The target is the flagellar FliJ protein from Comamonadaceae.

Target sequence: MSRQLLKTLALAIELAERRRDAASQALGQAQQRRVAAEQQLAQLSGYAQETEQRWESQARISALPELMLHHHRFMARLDEAIAMQRRAVAEQLRREEMARQALLQAELRVATLRQAVRRKEEAMALVQTRRDQRQTDEMAAVRHALTRRQQAEEEEHGH

Starting binder sequence: MISPERREELARRLIAFSERFDRQPPPFSSPENVRIFKQIGDFFNLHVAGEEVDEEAFERLVRR

Structure prediction before any mutation:
């Protein structure tokens, strides 16, 4: 009975470990998506900064009023893209945190099950130790009783 | 090397394309639209810098 319970717990541990491993992979994927989103944001922000600097340094060669209006509209759209990408980064951060919490829960499940096995093994070992001590005491008592009987028999016949 | 008149013509065509692109639904909703937006900016920056423009690539962009 106790051996079958340990087998059941071992199976539960194996399943919990598979879920922990899956959660670990999911966290890694979420981290990769967050890094990619941050890299895209950095690229857009850098492009906006470069474009603004080139425009400022080249302002003297721009002769078209349409070009000035277009530059303003272009920078406004680029600012919109950056704002959208900031929101995308925030969403990926939330998803990464959710994945991290799922992994933590899966790790706690494994640890809880392993602790249950350890407690059960300790309890079984204690029971066996007490059984072994009782059996040893009983054998010593039997040997002692046999020795007394033999001694008593020798004294009666001693003769 | 292109003439000042040709450069001005290309700039006006780029502006017209950019205005058409801006009237479409959110231009940053897809990776393709982000690429187009960057292409517009790159040609704009070449123009402001006075650099030569790959006219074949320019035509591919503005005919979208």
């Amino acid at each position: 009975m106790s051996r079958q319970l340990l087998k059941t717990l071992a199976l539960a541990i194996e399943l919990a470990e598979r879920r922990r491993d899956a959660a670990s992979q999911a966290l890694g994927q979420a981290q990769q998506r967050r890094v990619a989103a941050e890299q895209q944001l950095a690229q857009l922000s850098g492009y906006a900064q470069e474009t603004e600097q080139r425009w400022e340094s080249q302002a003297r060669i721009s002769a078209l009023p349409e070009l000035m209006l277009h530059h303003h509209r272009f920078m406004a759209r680029l600012d919109e893209a950056i704002a959208m990408q900031r929101r995308a980064v925030a969403e990926q951060l939330r998803r990464e945190e959710m994945a991290r919490q799922a992994l933590l829960q899966a790790e706690l499940r494994v640890a809880t099950l392993r602790q249950a096995v350890r407690r059960k093994e300790e309890a079984m070992a204690l029971v066996q130790t007490r059984r072994d001590q009782r059996q040893t005491d009983e054998m010593a008592a039997v040997r002692h009783a046999l020795t007394r009987r033999q001694q008593a028999e020798e004294e009666e016949h001693g003769h | 090397m292109i003439s000042p008149e040709r450069r001005e013509e290309l700039a006006r065509r780029l502006i017209a394309f950019s205005e058409r692109f801006d009237r479409q639904p959110p231009p940053f909703s897809s990776p393709e639209n982000v690429r187009i937006f960057k292409q517009i900016g790159d040609f704009f920056n070449l123009h402001v810098a006075g650099e030569e423009v790959d006219e074949e690539a320019f035509e591919r962009l503005v005919r979208r």

All structures here were predicted, and every binding outcome was computed from their interfaces rather than measured.

The first design combined Arg12→Ile and His47→Lys and was predicted to bind worse than the start. In the binder's first helix, Arg12 had formed a salt bridge with target Glu66, which isoleucine cannot do; in the second, His47 had grazed target Leu67. The variant had no reliable placement, leaving its contacts unknown.

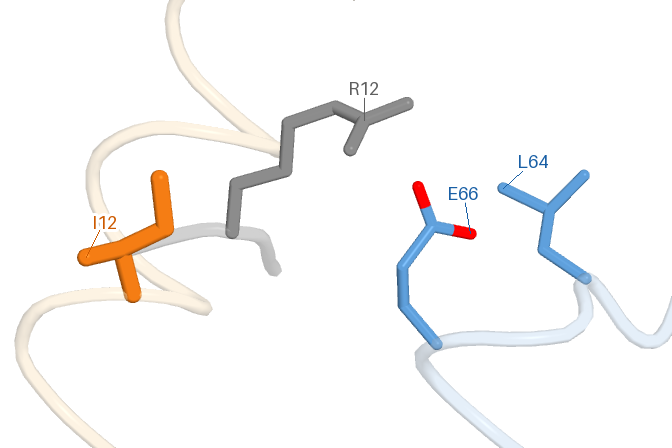
Arg12→Ile beside target Leu64 and Glu66, with the old side chain gray, the new one orange and target residues blue. Each close-up shows one of several predicted models, with close polar atoms joined by dashes; some don't hold up in repeat predictions, and the text doesn't count them.

Glu8→Leu with Asp22→Gly scored below the parent sequence. In the first helix, Glu8 had rested against target Leu64, and Asp22 had made a salt bridge with target Arg77. The new pose was uncertain, but glycine removes that charge and may loosen the helix.

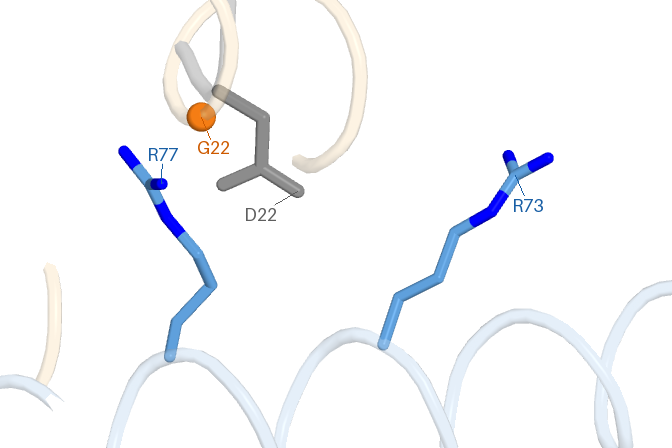
Asp22→Gly, overlaid on the earlier pose, with target Arg73 and Arg77.

Lys38→Phe, in the second helix, was predicted to improve binding and was carried forward. The backbone hydrogen bond to target Tyr47 persisted, while the new ring lay against target Leu44 and Tyr47. Covering this hydrophobic patch apparently outweighed a lost contact between binder Phe28 and target Arg77.

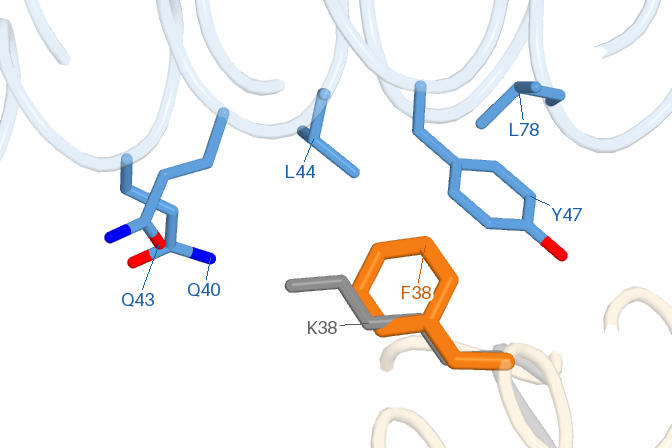
Lys38→Phe among target Gln40, Gln43, Leu44, Tyr47 and Leu78.

The loop change Glu51→Ile was predicted to diminish binding. Glu51 had made no consistent contact with the target and the variant could not be placed reliably, so the contacts offered no explanation.

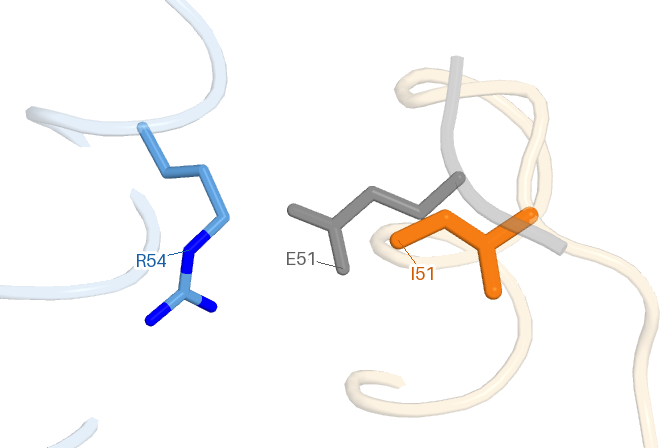
Glu51→Ile with target Arg54.

A design carrying Ile40→Tyr and Gly41→Phe was far inferior by the score. In the second helix, Ile40 had skimmed target His70, and Gly41 target Tyr47 and Phe74. No dependable pose emerged; two added rings may have crowded the closely approaching helices.

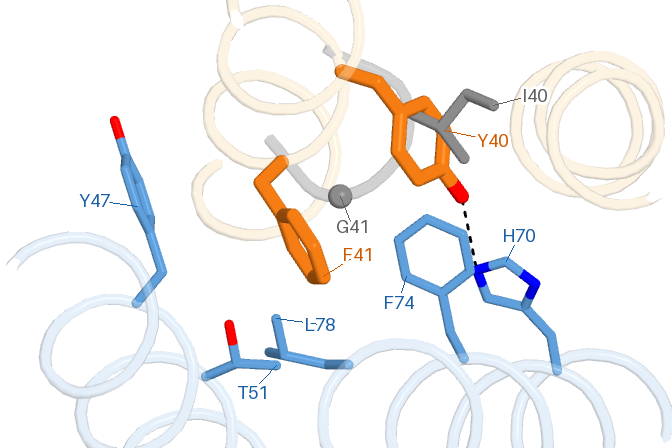
Ile40→Tyr and Gly41→Phe with target Tyr47, Thr51, His70 and Phe74.

Gly41→Asn together with Asp42→His was predicted to impair binding. Asp42 had hydrogen-bonded to target Tyr47, close to binder Gly41. Added bulk or disrupted hydrogen bonding could have been responsible, but the modelled complex was too uncertain to tell.

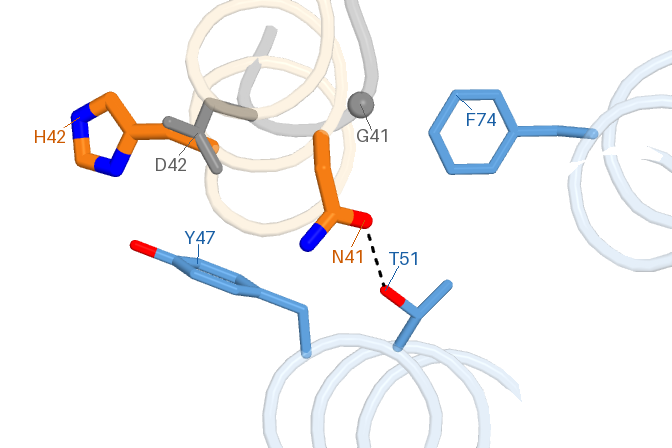
Gly41→Asn and Asp42→His near target Tyr47, Thr51 and Phe74.

With Phe37→Leu and Phe38→Tyr, the binder scored far below the parent sequence. Phe37 had nestled against target Phe74, Arg77 and Leu78, and Phe38 against target Leu44 and Tyr47. The new contacts were unresolved, though leucine might underfill the first site and a hydroxyl might suit the second poorly.

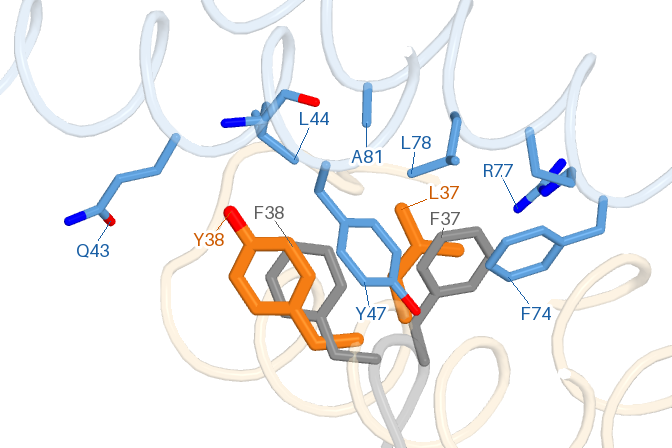
Phe37→Leu and Phe38→Tyr with target Leu44, Tyr47, Phe74, Arg77 and Leu78.

His47→Met left predicted binding essentially unchanged and was not kept. Like histidine, methionine only brushed target Leu67, adding a faint touch on target Ser62, as befits a peripheral position. Elsewhere, binder Phe28 gained a backbone hydrogen bond to target Gln40, binder Asn45 lost its bond to target Thr51, and binder Glu8 neared the like-charged target Glu66.

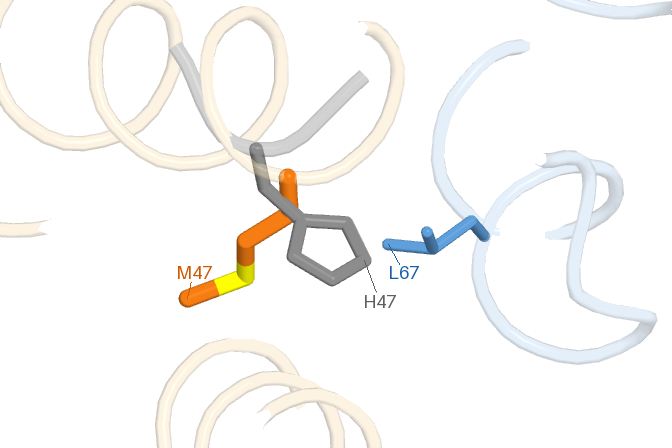
His47→Met beside target Leu67.

Gly41→Val alone was predicted to bind far worse. Glycine had sat lightly against target Tyr47 and Phe74, and the valine variant found no convincing pose. Together with the phenylalanine and asparagine designs, this suggested little room for a side chain here.

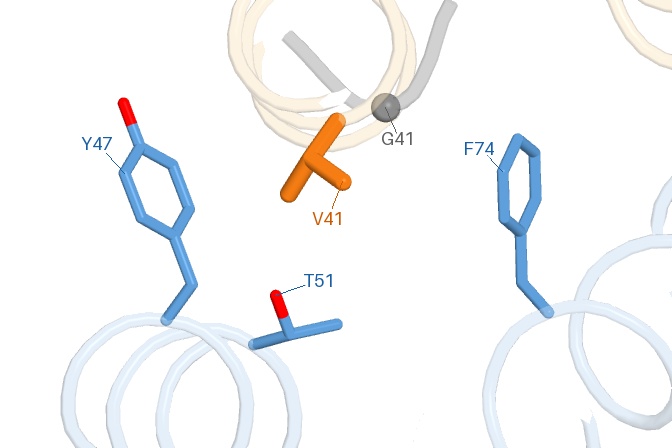
Gly41→Val with target Tyr47, Thr51 and Phe74.

The pair Ser18→Tyr and Asp22→Leu was inferior by the score. Ser18, in the first helix, had lightly touched target His70 and Arg77. Tyrosine may have been too large there, and leucine could not preserve Asp22's salt bridge, although no trustworthy pose supported either explanation.

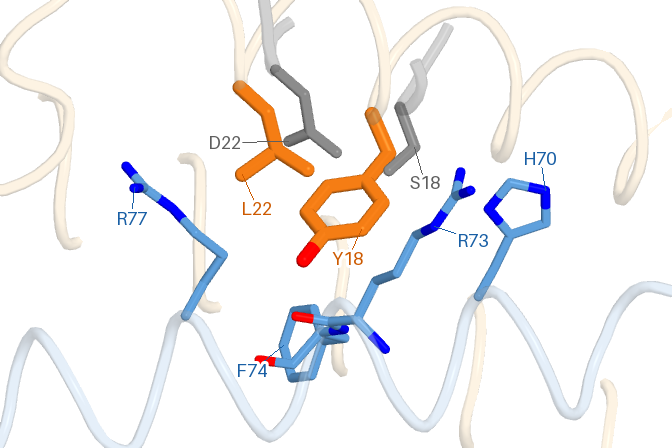
Ser18→Tyr and Asp22→Leu near target His70, Arg73, Phe74 and Arg77.

Combining Glu19→Asp with Asp22→Tyr was predicted to diminish binding. The original acids had paired with target Arg73 and Arg77, respectively. The variant's placement was doubtful, but shortening one acid and removing the other plausibly spoiled the match to this basic patch.

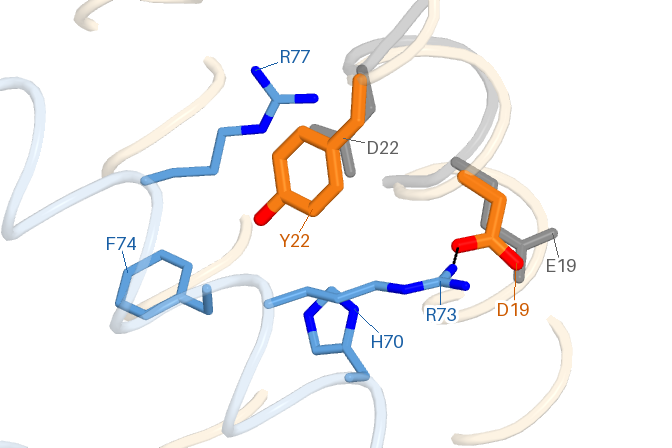
Glu19→Asp and Asp22→Tyr with target His70, Arg73, Phe74 and Arg77.

Val34→Leu and Val48→Ala, both in the second helix, together scored above the parent sequence and were retained. Leu34 reached target Leu44, where valine had made no lasting contact; Ala48 kept the contact with target Trp55 but gave up target Gln58. Binder Glu19, Pro27 and Phe44 also gained contacts with target His70, Arg77 and Phe74, respectively. Longer reach at one end and less bulk at the other may have seated the helix better, though neither change was tested alone.

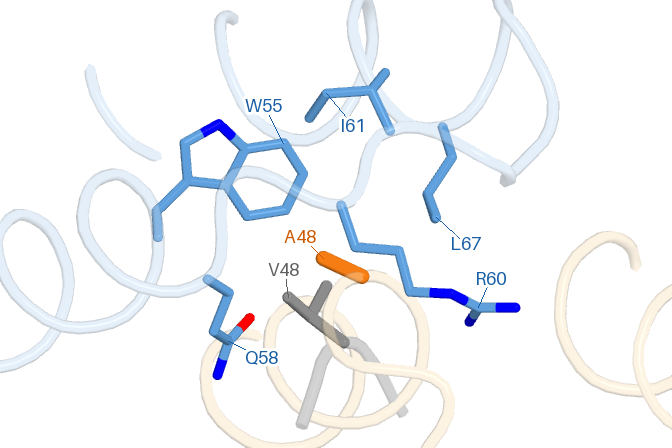
Val48→Ala among target Trp55, Gln58, Ile61 and Leu67.

The design with Phe37→Leu and Ala49→Leu was predicted to bind far worse. It removed the ring lying against target Phe74, Arg77 and Leu78 and enlarged a small residue adjoining target Gln58. Either could have disturbed the fit, which could not be modelled with confidence.

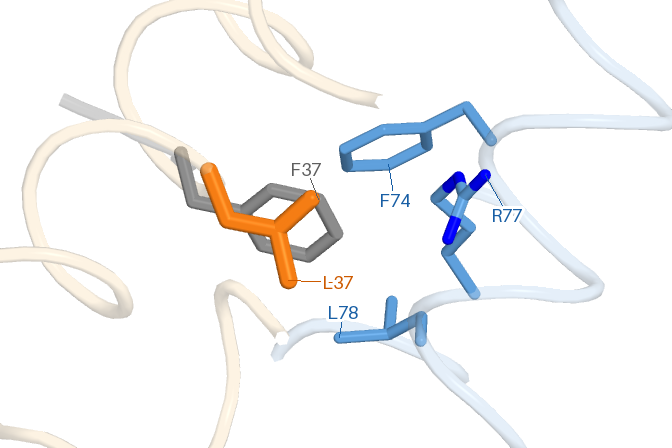
Phe37→Leu with target Phe74, Arg77 and Leu78.

Ile15→Ala plus Asp22→Phe scored far below the parent sequence. Ile15 had spanned target Glu66 and His70, whereas alanine reached only His70. Phe22 still lay against target Arg77 but made no salt bridge. Binder Glu19 picked up a bridge to that arginine, apparently too little compensation, while binder Pro27 lost touch with it and binder Asn45 lost its hydrogen bond to the backbone of target Trp55.

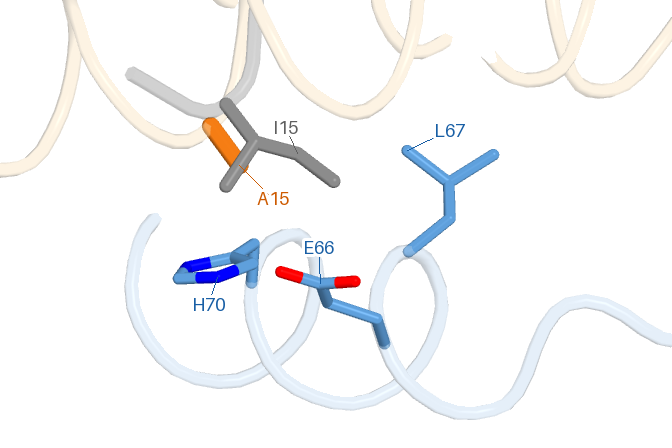
Ile15→Ala beside target Glu66, Leu67 and His70.

Phe37→Tyr with Asn45→Gly was predicted to impair binding severely. The changes added a hydroxyl to the ring that had faced target Phe74 and Leu78, and removed the amide bonded to the backbone of target Trp55. Both were plausible costs, but no credible pose was obtained.

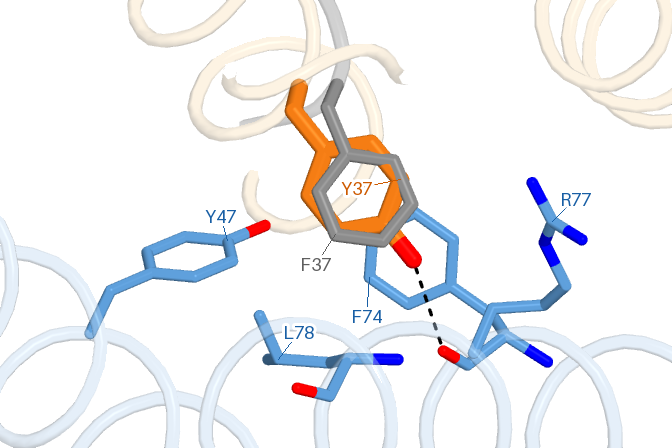
Phe37→Tyr with target Tyr47, Phe74, Arg77 and Leu78.

Gln24→Glu, in the loop between the helices, was inferior by the score. Glutamine had grazed target Arg77, yet glutamate, despite its complementary charge, made no stable target contact. Binder Pro25 replaced Pro27 against that arginine, hinting at an unfavorable loop shift, although binder Ile15 gained contact with target Leu67.

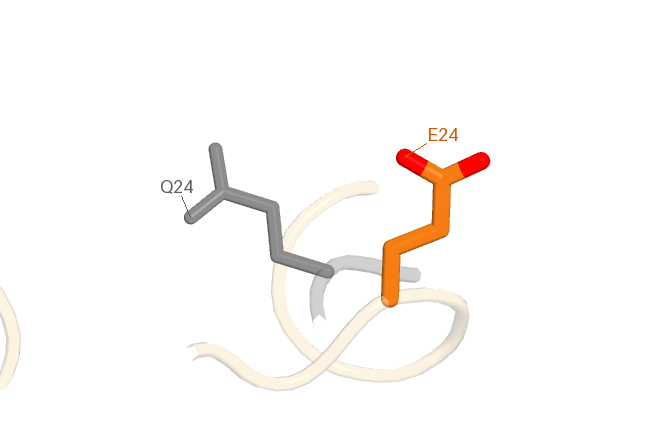
Gln24→Glu, with no target residue near enough to be drawn.

Phe44→Ser and His47→Leu were jointly predicted to boost binding and entered the parent sequence. Phe44 had pressed against target Leu67, His70 and Phe74, whereas serine only skimmed target Trp55, Leu67 and His70. Leu47 also touched target Leu67 more lightly than histidine had. These local losses did not explain the gain, but the first helix may have settled better: binder Ile15 gained contact with target Leu67, and binder Ser18 hydrogen-bonded to target His70 as binder Glu19 withdrew from it.

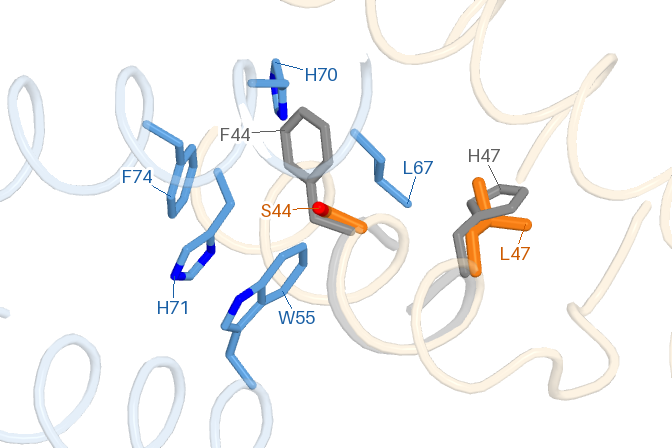
Phe44→Ser and His47→Leu with target Trp55, Leu67, His70 and Phe74.

Leu47→Arg with Ala48→Leu was predicted to bind far worse. Arg47 made no persistent target contact, and Leu48 met target Leu67 instead of Trp55. In the distant loop, binder Pro26 lost target Met84 and binder Phe28 lost its backbone hydrogen bond to target Gln40, suggesting that the larger residues had displaced the binder.

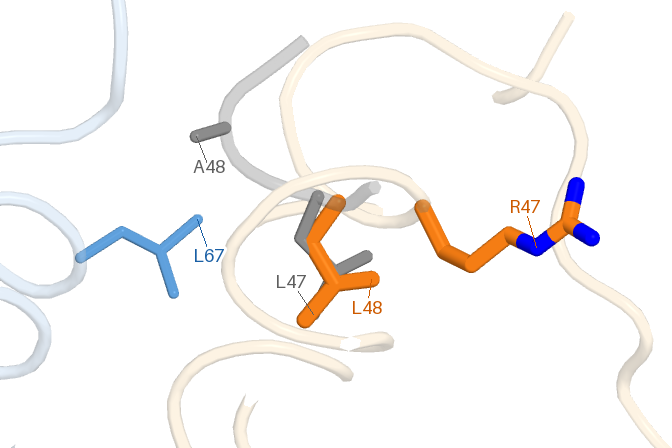
Leu47→Arg and Ala48→Leu near target Leu67, with the old binder overlaid on the new pose.

The best design overall carried Val34→Leu, Lys38→Phe, Phe44→Ser, His47→Leu and Val48→Ala. It scored far above the start, with a confidently predicted interface.

Its sequence: MISPERREELARRLIAFSERFDRQPPPFSSPENLRIFFQIGDFSNLLAAGEEVDEEAFERLVRR

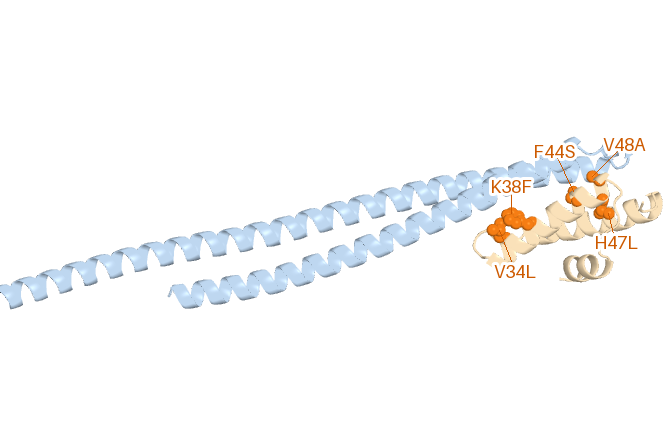
The whole final complex, with the target pale blue, the binder pale orange and side chains that differ from the start as orange spheres.

Against this target, the predictions favored two aromatic anchors on the binder's second helix: Phe37 against target Phe74, Arg77 and Leu78, and Phe38 against target Leu44 and Tyr47, the only gain traced to a single change. Further along, they favored glycine at 41, small residues at 44, 48 and 49, and polar Asp42 and Asn45 to engage target Tyr47, Arg54, Trp55 and Gln58. On the first helix, they favored hydrophobic Ile15 against target Leu67 and His70, Ser18 bonded to that histidine, and acidic Glu19 and Asp22 opposite target Arg73 and Arg77. The clearest change to avoid was added bulk at binder position 41. Replacing Phe37 or Asp22, or putting leucine at 48 or 49, was also disfavored, although that evidence came only from paired changes.